The starting design was a helical minibinder of 90 residues, modelled with its second and third helices lying against a largely helical target, a tetratricopeptide repeat group 5 domain-containing protein from Actinomycetes.

Target sequence: MDYEAEAAAEYRRALELGLDDARHAQLAVQYGSTLRNLGQLDEAIAVLSAAPAHESTGTAPRIVLALALHSAGRKDEALRVAIESQIEFLPQYHQSMREYAAALTDTAPCDDPTHN

Starting binder sequence: MSRLERKLARLRSIARERTRDDPALRRSIDIIFDLAESAEDPRAAVAKLAIMLNGLGSGPPVESDPEERRRLRRELREYRRELREEARRA

Backbone model:
């Protein structure tokens, strides 16, 4: 018996009921992990991306999102998400870190010579 | 083992020590280092991990050497320049 598919259906129904942020974040971690185990990576990414921040889950929704992104082959995006989830305050490298993280996933404008 | 691999292993060891009392954070740290091993730019990944470790708890700063910070800034500028050149050639 594969309880993962039944669990996924129950998690989906619970999300459709409309939850407070704490329950939504907790459920998103469980549902997103289940979807990733089932190989439904696009749905896992969508669910985890929509999860609200809450102290009860800490960084878990973002870390599981990074795992789903990595499983989907989006490896630099996964690293960006994982690192950003752990960054609260960075001393003198804050701007350079933002530029590096953005460069992993964005195409920079090619004719912007005056940047910082 | 390469120098970058040795440095990555050392950073992971420091991270495990600083998160000994927080098992959930410790698991997150291990995941982050596993992801960093597959990064396309391993030198930049190591630098970012060192910066992250300075925010994770008490202990001596990692990569607090001003020369290393200046080197990181130069490398990030060169990397951004290379991305612009690739976009222009495509």
């Amino acid at each position: 018996m594969d309880y993962e598919a039944e669990a996924a259906a129950e998690y989906r129904r619970a999300l459709e009921l409309g939850l407070d942020d704490a329950r939504h974040a907790q459920l998103a971690v469980q549902y997103g992990s289940t979807l990733r185990n089932l190989g439904q990576l696009d749905e896992a990414i969508a669910v985890l991306s929509a999860a609200p921040a809450h102290e009860s889950t800490g960084t878990a929704p973002r870390i599981v999102l990074a795992l789903a992104l990595h499983s989907a082959g989006r490896k630099d995006e996964a690293l960006r998400v994982a690192i950003e989830s752990q960054i609260e305050f960075l001393p003198q490298y804050h701007q350079s870190m933002r530029e590096y993280a953005a460069a992993l996933t964005d195409t920079a404008p090619c004719d912007d010579p005056t940047h910082n | 083992m390469s120098r970058l691999e040795r440095k990555l292993a050392r950073l992971r060891s420091i991270a495990r020590e600083r998160t000994r009392d927080d098992p959930a954070l410790r698991r997150s740290i291990d995941i982050i280092f596993d992801l960093a091993e597959s990064a396309e730019d391993p030198r930049a990944a190591v630098a970012k991990l060192a910066i992250m470790l300075n925010g994770l708890g008490s202990g001596p700063p990692v990569e607090s050497d001003p020369e290393e910070r200046r080197r990181l800034r130069r490398e990030l500028r060169e990397y951004r320049r290379e991305l612009r050149e690739e976009a222009r050639r495509a």

All the structures and binding effects described here are computational estimates that still await experimental confirmation.

Helix 2 supplied most of the contact. Its Ile31 lay against target Ile63 and Leu67, Ile32 against target Ala82, Ile83 and Gln86, Leu35 against target His70, Ala78 and Leu79, and Ala36 against target Leu79. Binder Ser38 hydrogen-bonded to target His70, and Glu40, in the following loop, sat near the similarly charged target Asp76. From helix 3, Lys48 reached target Ile83 and Tyr100 while Ile51 met target Met97. Leu76 of binder helix 4 also touched target Tyr100.

The first design combined Leu35→Ile and Met52→Ile, and predicted affinity fell. Leu35 had nestled among target His70, Ala78 and Leu79, whereas Met52, on helix 3, had only grazed target Leu90. The variant could not be placed reliably on the target. Isoleucine branches close to the backbone and may fit poorly where leucine did, but either substitution could have been responsible.

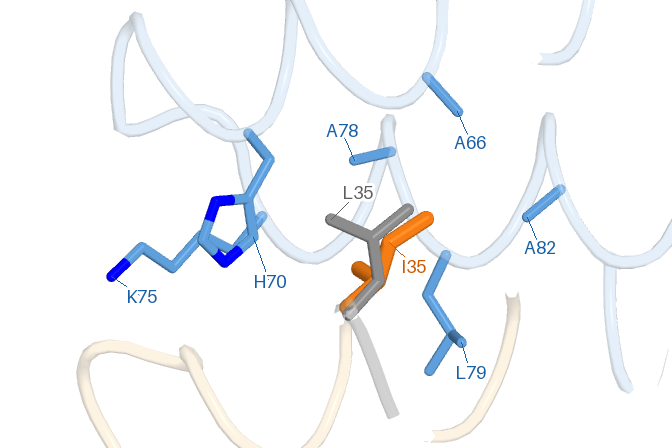
Leu35→Ile near target His70, Ala78 and Leu79, with the old side chain in gray, the new one in orange and target residues in blue. Throughout, dashed lines are the polar contacts of just the one model drawn; the description keeps to bonds found in a majority of the models.

Lys48→Asn, on helix 3, lowered predicted affinity. The long aliphatic stem of the lysine had rested on target Ile83 and Tyr100, and the variant had no dependable binding mode. In this parent, the shorter and more polar asparagine may have given up that packing without finding anything to replace it.

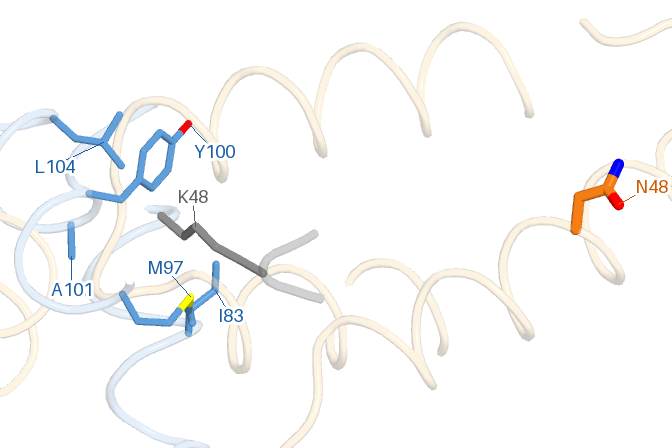
Lys48→Asn laid onto the parent's pose, with target Ile83, Tyr100 and Ala101.

With Leu35→Trp, predicted affinity dropped, and the binder's position became uncertain. Tryptophan is hydrophobic too, but its rigid double ring was probably too large for the space that leucine occupied between target His70, Ala78 and Leu79.

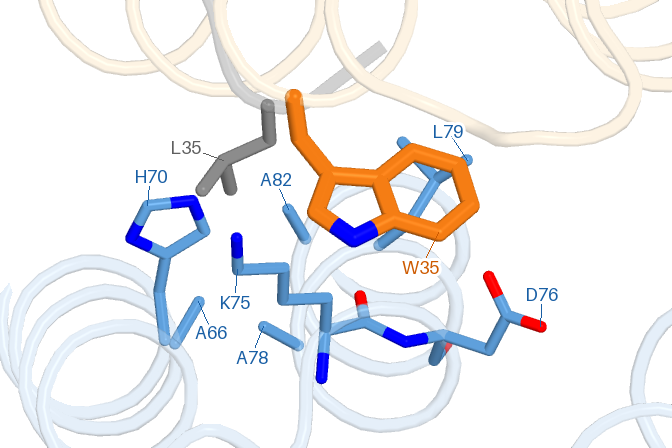
Leu35→Trp superimposed on the parent's pose, among target His70, Ala78 and Leu79.

Ser28→Asn, on helix 2, raised predicted affinity. The serine had made only glancing contact with target Thr59, Ile63 and Gln86. Asparagine hydrogen-bonded to Thr59 and settled against Ile63, so its extra reach and its amide seem to have suited this partly polar edge of the site. The binder also shifted, bringing its Leu49 onto target Ile83 and drawing Ile51 off target Met97. This design became the parent.

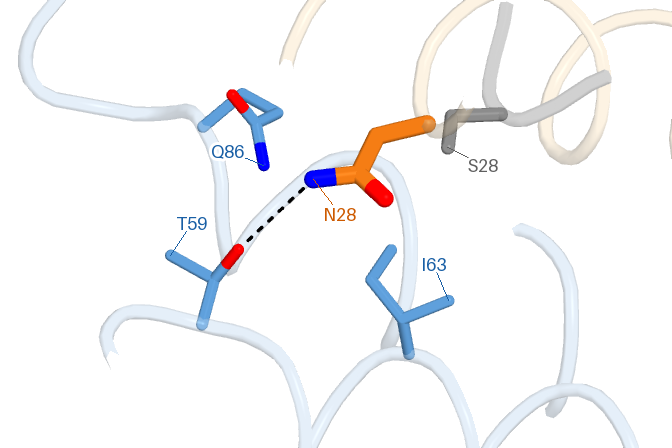
Ser28→Asn beside target Thr59, Ile63 and Gln86.

Glu86→Arg, on binder helix 4, left predicted affinity about where it was. Neither side chain engaged the target consistently, which probably explains why a charge reversal mattered so little. In a shifted pose, binder Ser38 traded its hydrogen bond to target His70 for contact with target Lys75. The substitution was not kept.

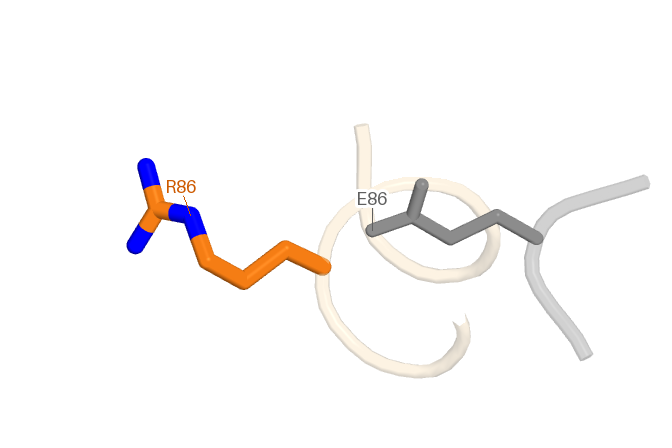
Glu86→Arg with the parent laid onto the new pose and no target residue close enough to draw.

Predicted affinity held steady with Asn54→Arg, on helix 3. The asparagine had merely brushed target Gln92, and the arginine found no lasting partner, although the pose moved. There was apparently little to lose here and nothing gained, so Asn54 stayed.

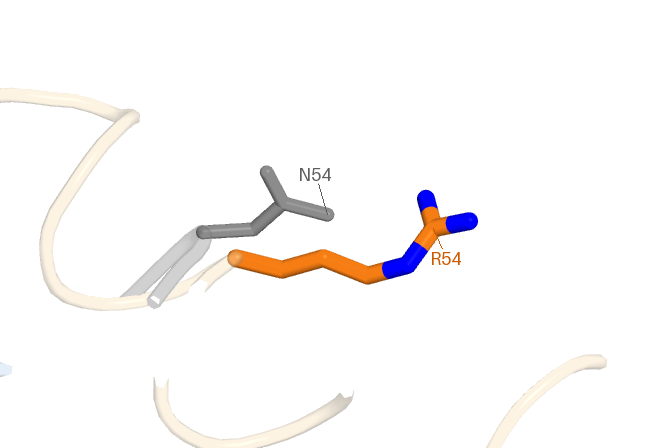
Asn54→Arg with the parent overlaid on the new pose and no target residue in range.

Leu56→Met, also on helix 3, brought a rise in predicted affinity. Leucine had had no regular contact with the target, and methionine just reached target Tyr93 as the binder repositioned. So light a touch hardly explains the gain, though the more flexible side chain may have helped the helix settle. Met56 was carried forward alongside Asn28.

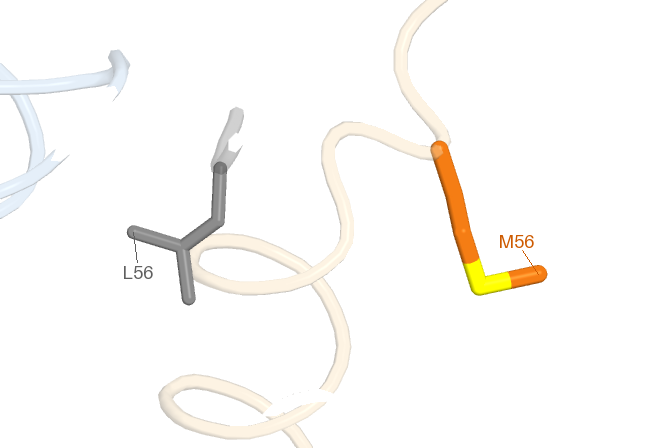
Leu56→Met with the parent laid onto the new pose and no target residue near enough to show.

The next design paired Lys48→Asn with Ile51→Leu, and predicted affinity rose. In the parent, Lys48 had lain on target Tyr100 and Ile51 had only skimmed target Tyr93. Now Asn48 fitted against target Ile83, Tyr100 and Leu104 and hydrogen-bonded to the backbone of Tyr100 and Ala101, while Leu51 sat among target Tyr93, Ser96, Met97 and Tyr100. As the pose shifted, binder Asn54 gained a backbone hydrogen bond to target Gln92 and contact with Tyr93, and binder Arg80 reached target Tyr100. The contacts of binder Ile32 with target Gln86 and binder Leu49 with target Ile83 were lost.

Asn48 had lowered predicted affinity in the starting design, so its value evidently depended on context. Perhaps leucine seated helix 3 where a short amide could reach the target backbone. Leu51 was never tried alone, however, and the parent had changed in the meantime, so the credit cannot be divided. Both substitutions were kept.

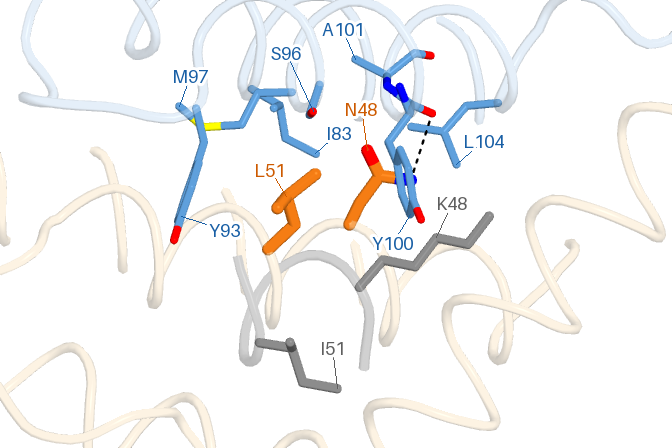
Lys48→Asn and Ile51→Leu against target Ile83, Tyr93, Met97, Tyr100, Ala101 and Leu104.

Ala45→Val together with Gly57→Arg sent predicted affinity sharply down. Ala45, on helix 3, had lightly touched target Leu79 and Leu104, and Gly57, in the loop after that helix, had just met target Pro91 and Gln92. No convincing complex emerged for the variant. Both substitutions added bulk close to the target, and losing glycine also restricts a loop, so either may have disturbed the fit.

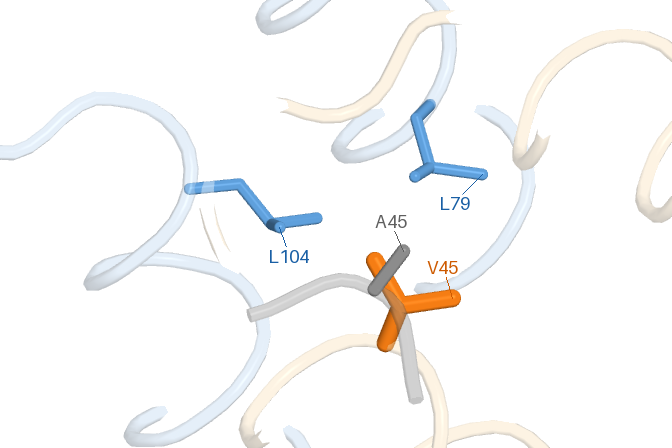
Ala45→Val next to target Leu79 and Leu104.

A large fall in predicted affinity followed Ile31→Arg and Ile32→Leu, on helix 2. Ile31 had covered target Ile63 and Leu67, and Ile32 had covered target Ala82 and Ile83, but the variant's placement was unreliable. Putting a charged group on that hydrophobic patch looks the likelier cause, although the change of branching at position 32 was not examined separately.

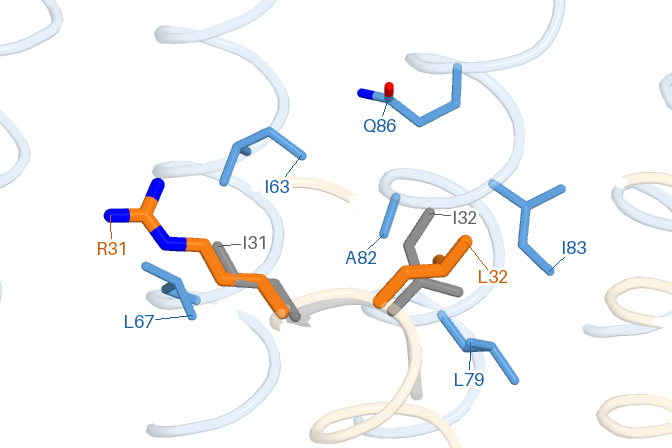
Ile31→Arg and Ile32→Leu facing target Ile63, Leu67, Ala82 and Ile83.

Leu53→Ile on helix 3 and Arg69→Ala on helix 4 together increased predicted affinity. Neither position had a persistent target contact before or after. Elsewhere, binder Leu25 came to rest on target Gln86 and Leu90, and binder Ser38 on target Lys75, while binder Arg80 left target Tyr100. The effect was presumably indirect, perhaps through packing within the binder, and cannot be assigned to either substitution. This design became the new parent.

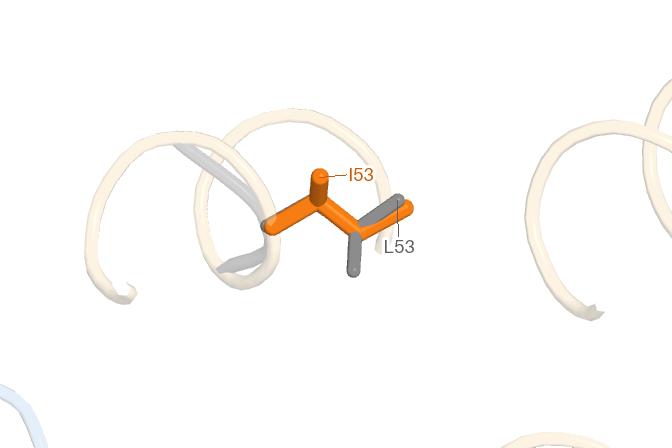
Leu53→Ile, with no target residue close enough to draw.

When Gly55→Asp was combined with binder Leu83→Tyr, predicted affinity fell steeply. Gly55, on helix 3, had formed a main-chain hydrogen bond with the backbone of target Gln92, and aspartate lay against target His94 instead. On helix 4, tyrosine made faint contact with target Leu104, where leucine had had no steady partner. The binder moved, and its Ser38, Glu40 and Ala47 lost their packing against target Lys75, Asp76 and Tyr100, respectively. A side chain at position 55 may have prevented the close approach of the two backbones, though the tyrosine could also have contributed.

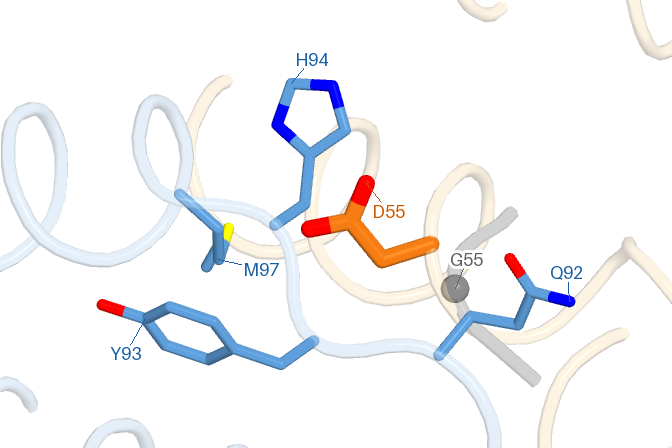
Gly55→Asp near target Gln92, Tyr93 and His94.

Asn28→His with binder Leu83→Thr cut predicted affinity heavily and left no trustworthy pose. In this parent Asn28 had hydrogen-bonded to target Thr59 and Gln86 and leaned on Ile63 and Gln86, while binder Leu83 lay outside the interface. A histidine ring may be unable to reproduce the amide's bonding geometry. Threonine is also a poorer helix former than leucine, so the cause remains open.

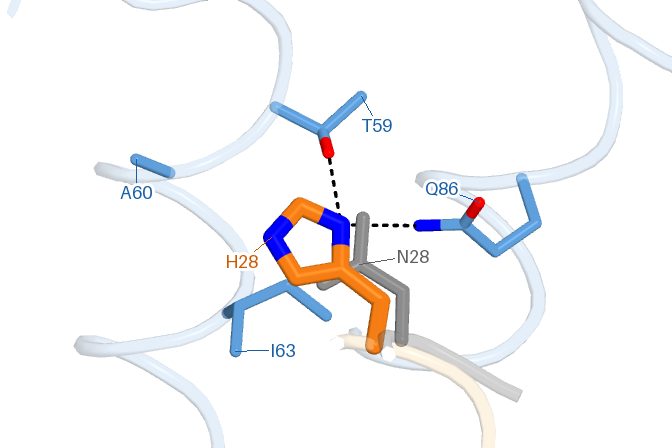
Asn28→His beside target Thr59, Ile63 and Gln86.

On its own, binder Leu83→Glu made no appreciable difference to predicted affinity and was not retained. Neither residue held a target contact, although binder Leu25 slipped off target Gln86. The leucine therefore seemed dispensable. That points toward positions 55 and 28 in the previous two designs, without clearing tyrosine or threonine.

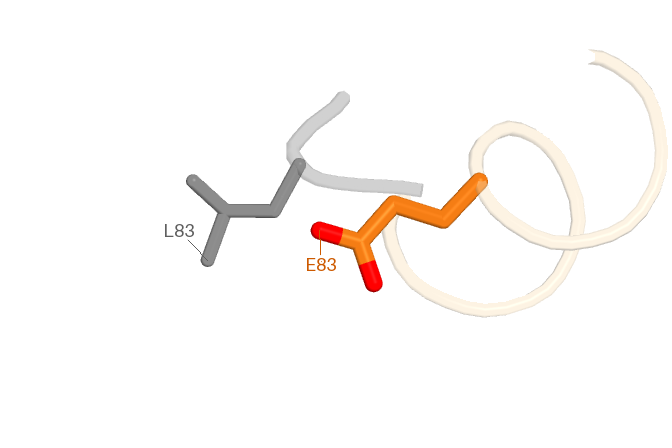
Binder Leu83→Glu with the parent overlaid on the new pose and no target residue nearby.

Predicted affinity plunged with Glu40→Phe, in the loop after helix 2. Despite their like charges, Glu40 had rested against target Asp76 and made a backbone hydrogen bond to it. Phenylalanine removed the possible repulsion, yet the variant found no well-defined position on the target. A large hydrophobic ring beside a carboxylate may have upset the loop and its hydrogen bond.

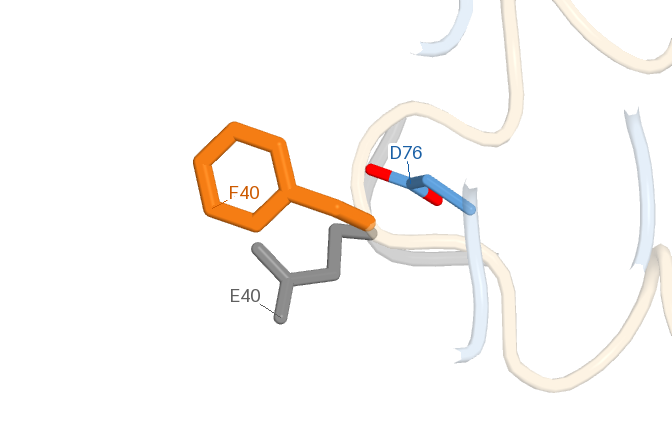
Glu40→Phe next to target Asp76.

Ala45→Leu and Leu51→Met, both on helix 3, produced a steep drop in predicted affinity. Ala45 had sat just within reach of target Leu79 and Leu104, and Leu51 had filled the patch formed by target Tyr93, Ser96, Met97 and Tyr100. The variant's binding mode was unresolved. As with valine earlier, a larger residue at position 45 may have lacked room, and flexible methionine may have filled the patch less snugly than leucine.

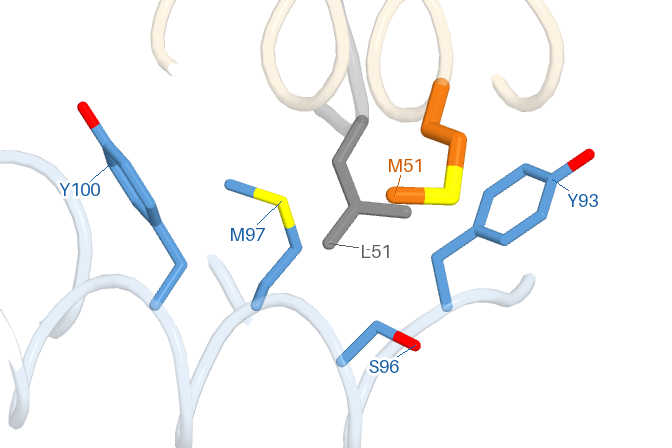
Leu51→Met among target Tyr93, Ser96, Met97 and Tyr100.

Arg80→Trp, on helix 4, left predicted affinity essentially unchanged. Arg80 had touched target Tyr100 in an earlier parent but no longer did so consistently, and tryptophan established no stable contact either. The added aromatic surface apparently went unused, and the parent stayed as it was.

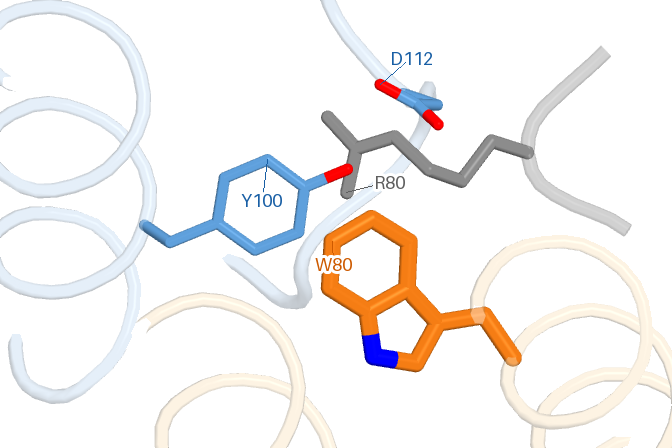
Arg80→Trp with the parent laid onto the new pose, showing target Tyr100 and Asp112.

With Leu35→His and Leu51→Phe, predicted affinity fell far below the parent's, and the complex could not be modelled with confidence. Leu35 had anchored helix 2 against target His70, Ala78 and Leu79, and Leu51 had anchored helix 3 against target Tyr93, Ser96, Met97 and Tyr100. Histidine brought polarity to the first site and phenylalanine brought rigid bulk to the second, and either could account for the loss.

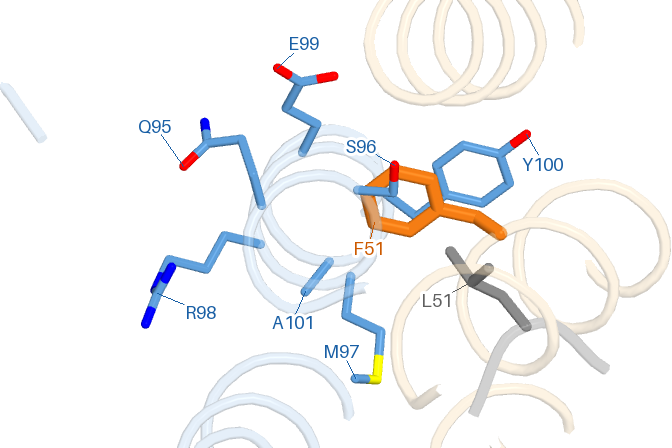
Leu51→Phe superimposed on the parent's pose, with target Ser96, Met97 and Tyr100.

The best design overall carried Ser28→Asn, Lys48→Asn, Ile51→Leu, Leu53→Ile, Leu56→Met and Arg69→Ala. Its predicted affinity was far above that of the starting design, and its interface was modelled with confidence.

Final binder sequence: MSRLERKLARLRSIARERTRDDPALRRNIDIIFDLAESAEDPRAAVANLALMINGMGSGPPVESDPEEARRLRRELREYRRELREEARRA

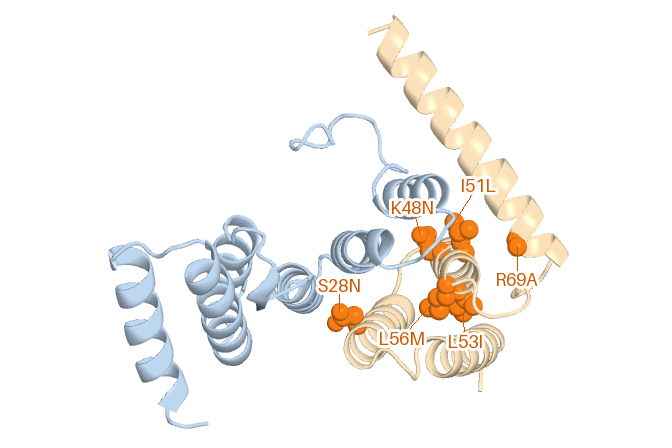
The final complex, with the target in pale blue, the binder in pale orange and the side chains that differ from the start as orange spheres.

For this target, the predictions favored closely fitting aliphatic side chains on two helices, flanked by short hydrogen-bonding groups. On binder helix 2, that meant Ile31 on target Ile63, Ile32 on target Ala82 and Ile83, and Leu35 and Ala36 around target Leu79. Binder Asn28 bonded to target Thr59 and Gln86 at one end, with Leu25 nearby on target Leu90, and binder Ser38 and Glu40 held target His70 and Asp76 at the other. On helix 3, the preferred pair was Leu51 in the target's Tyr93, Met97 and Tyr100 patch and Asn48 bonded to the backbone of target Tyr100 and Ala101. Binder Ala47 and Met52 added packing, and Asn54 and Gly55 bonded to target Gln92.

The predictions argued against tryptophan at binder position 35, phenylalanine at 40, and Asn48 without its accompanying changes. Less certainly, since these came in pairs, they disfavored charge at 31, histidine at 28, other replacements for Leu35 or Leu51, and anything larger at Ala45, Gly55 or Gly57. Single substitutions at binder positions 80, 83 and 86 on helix 4 offered no predicted gain.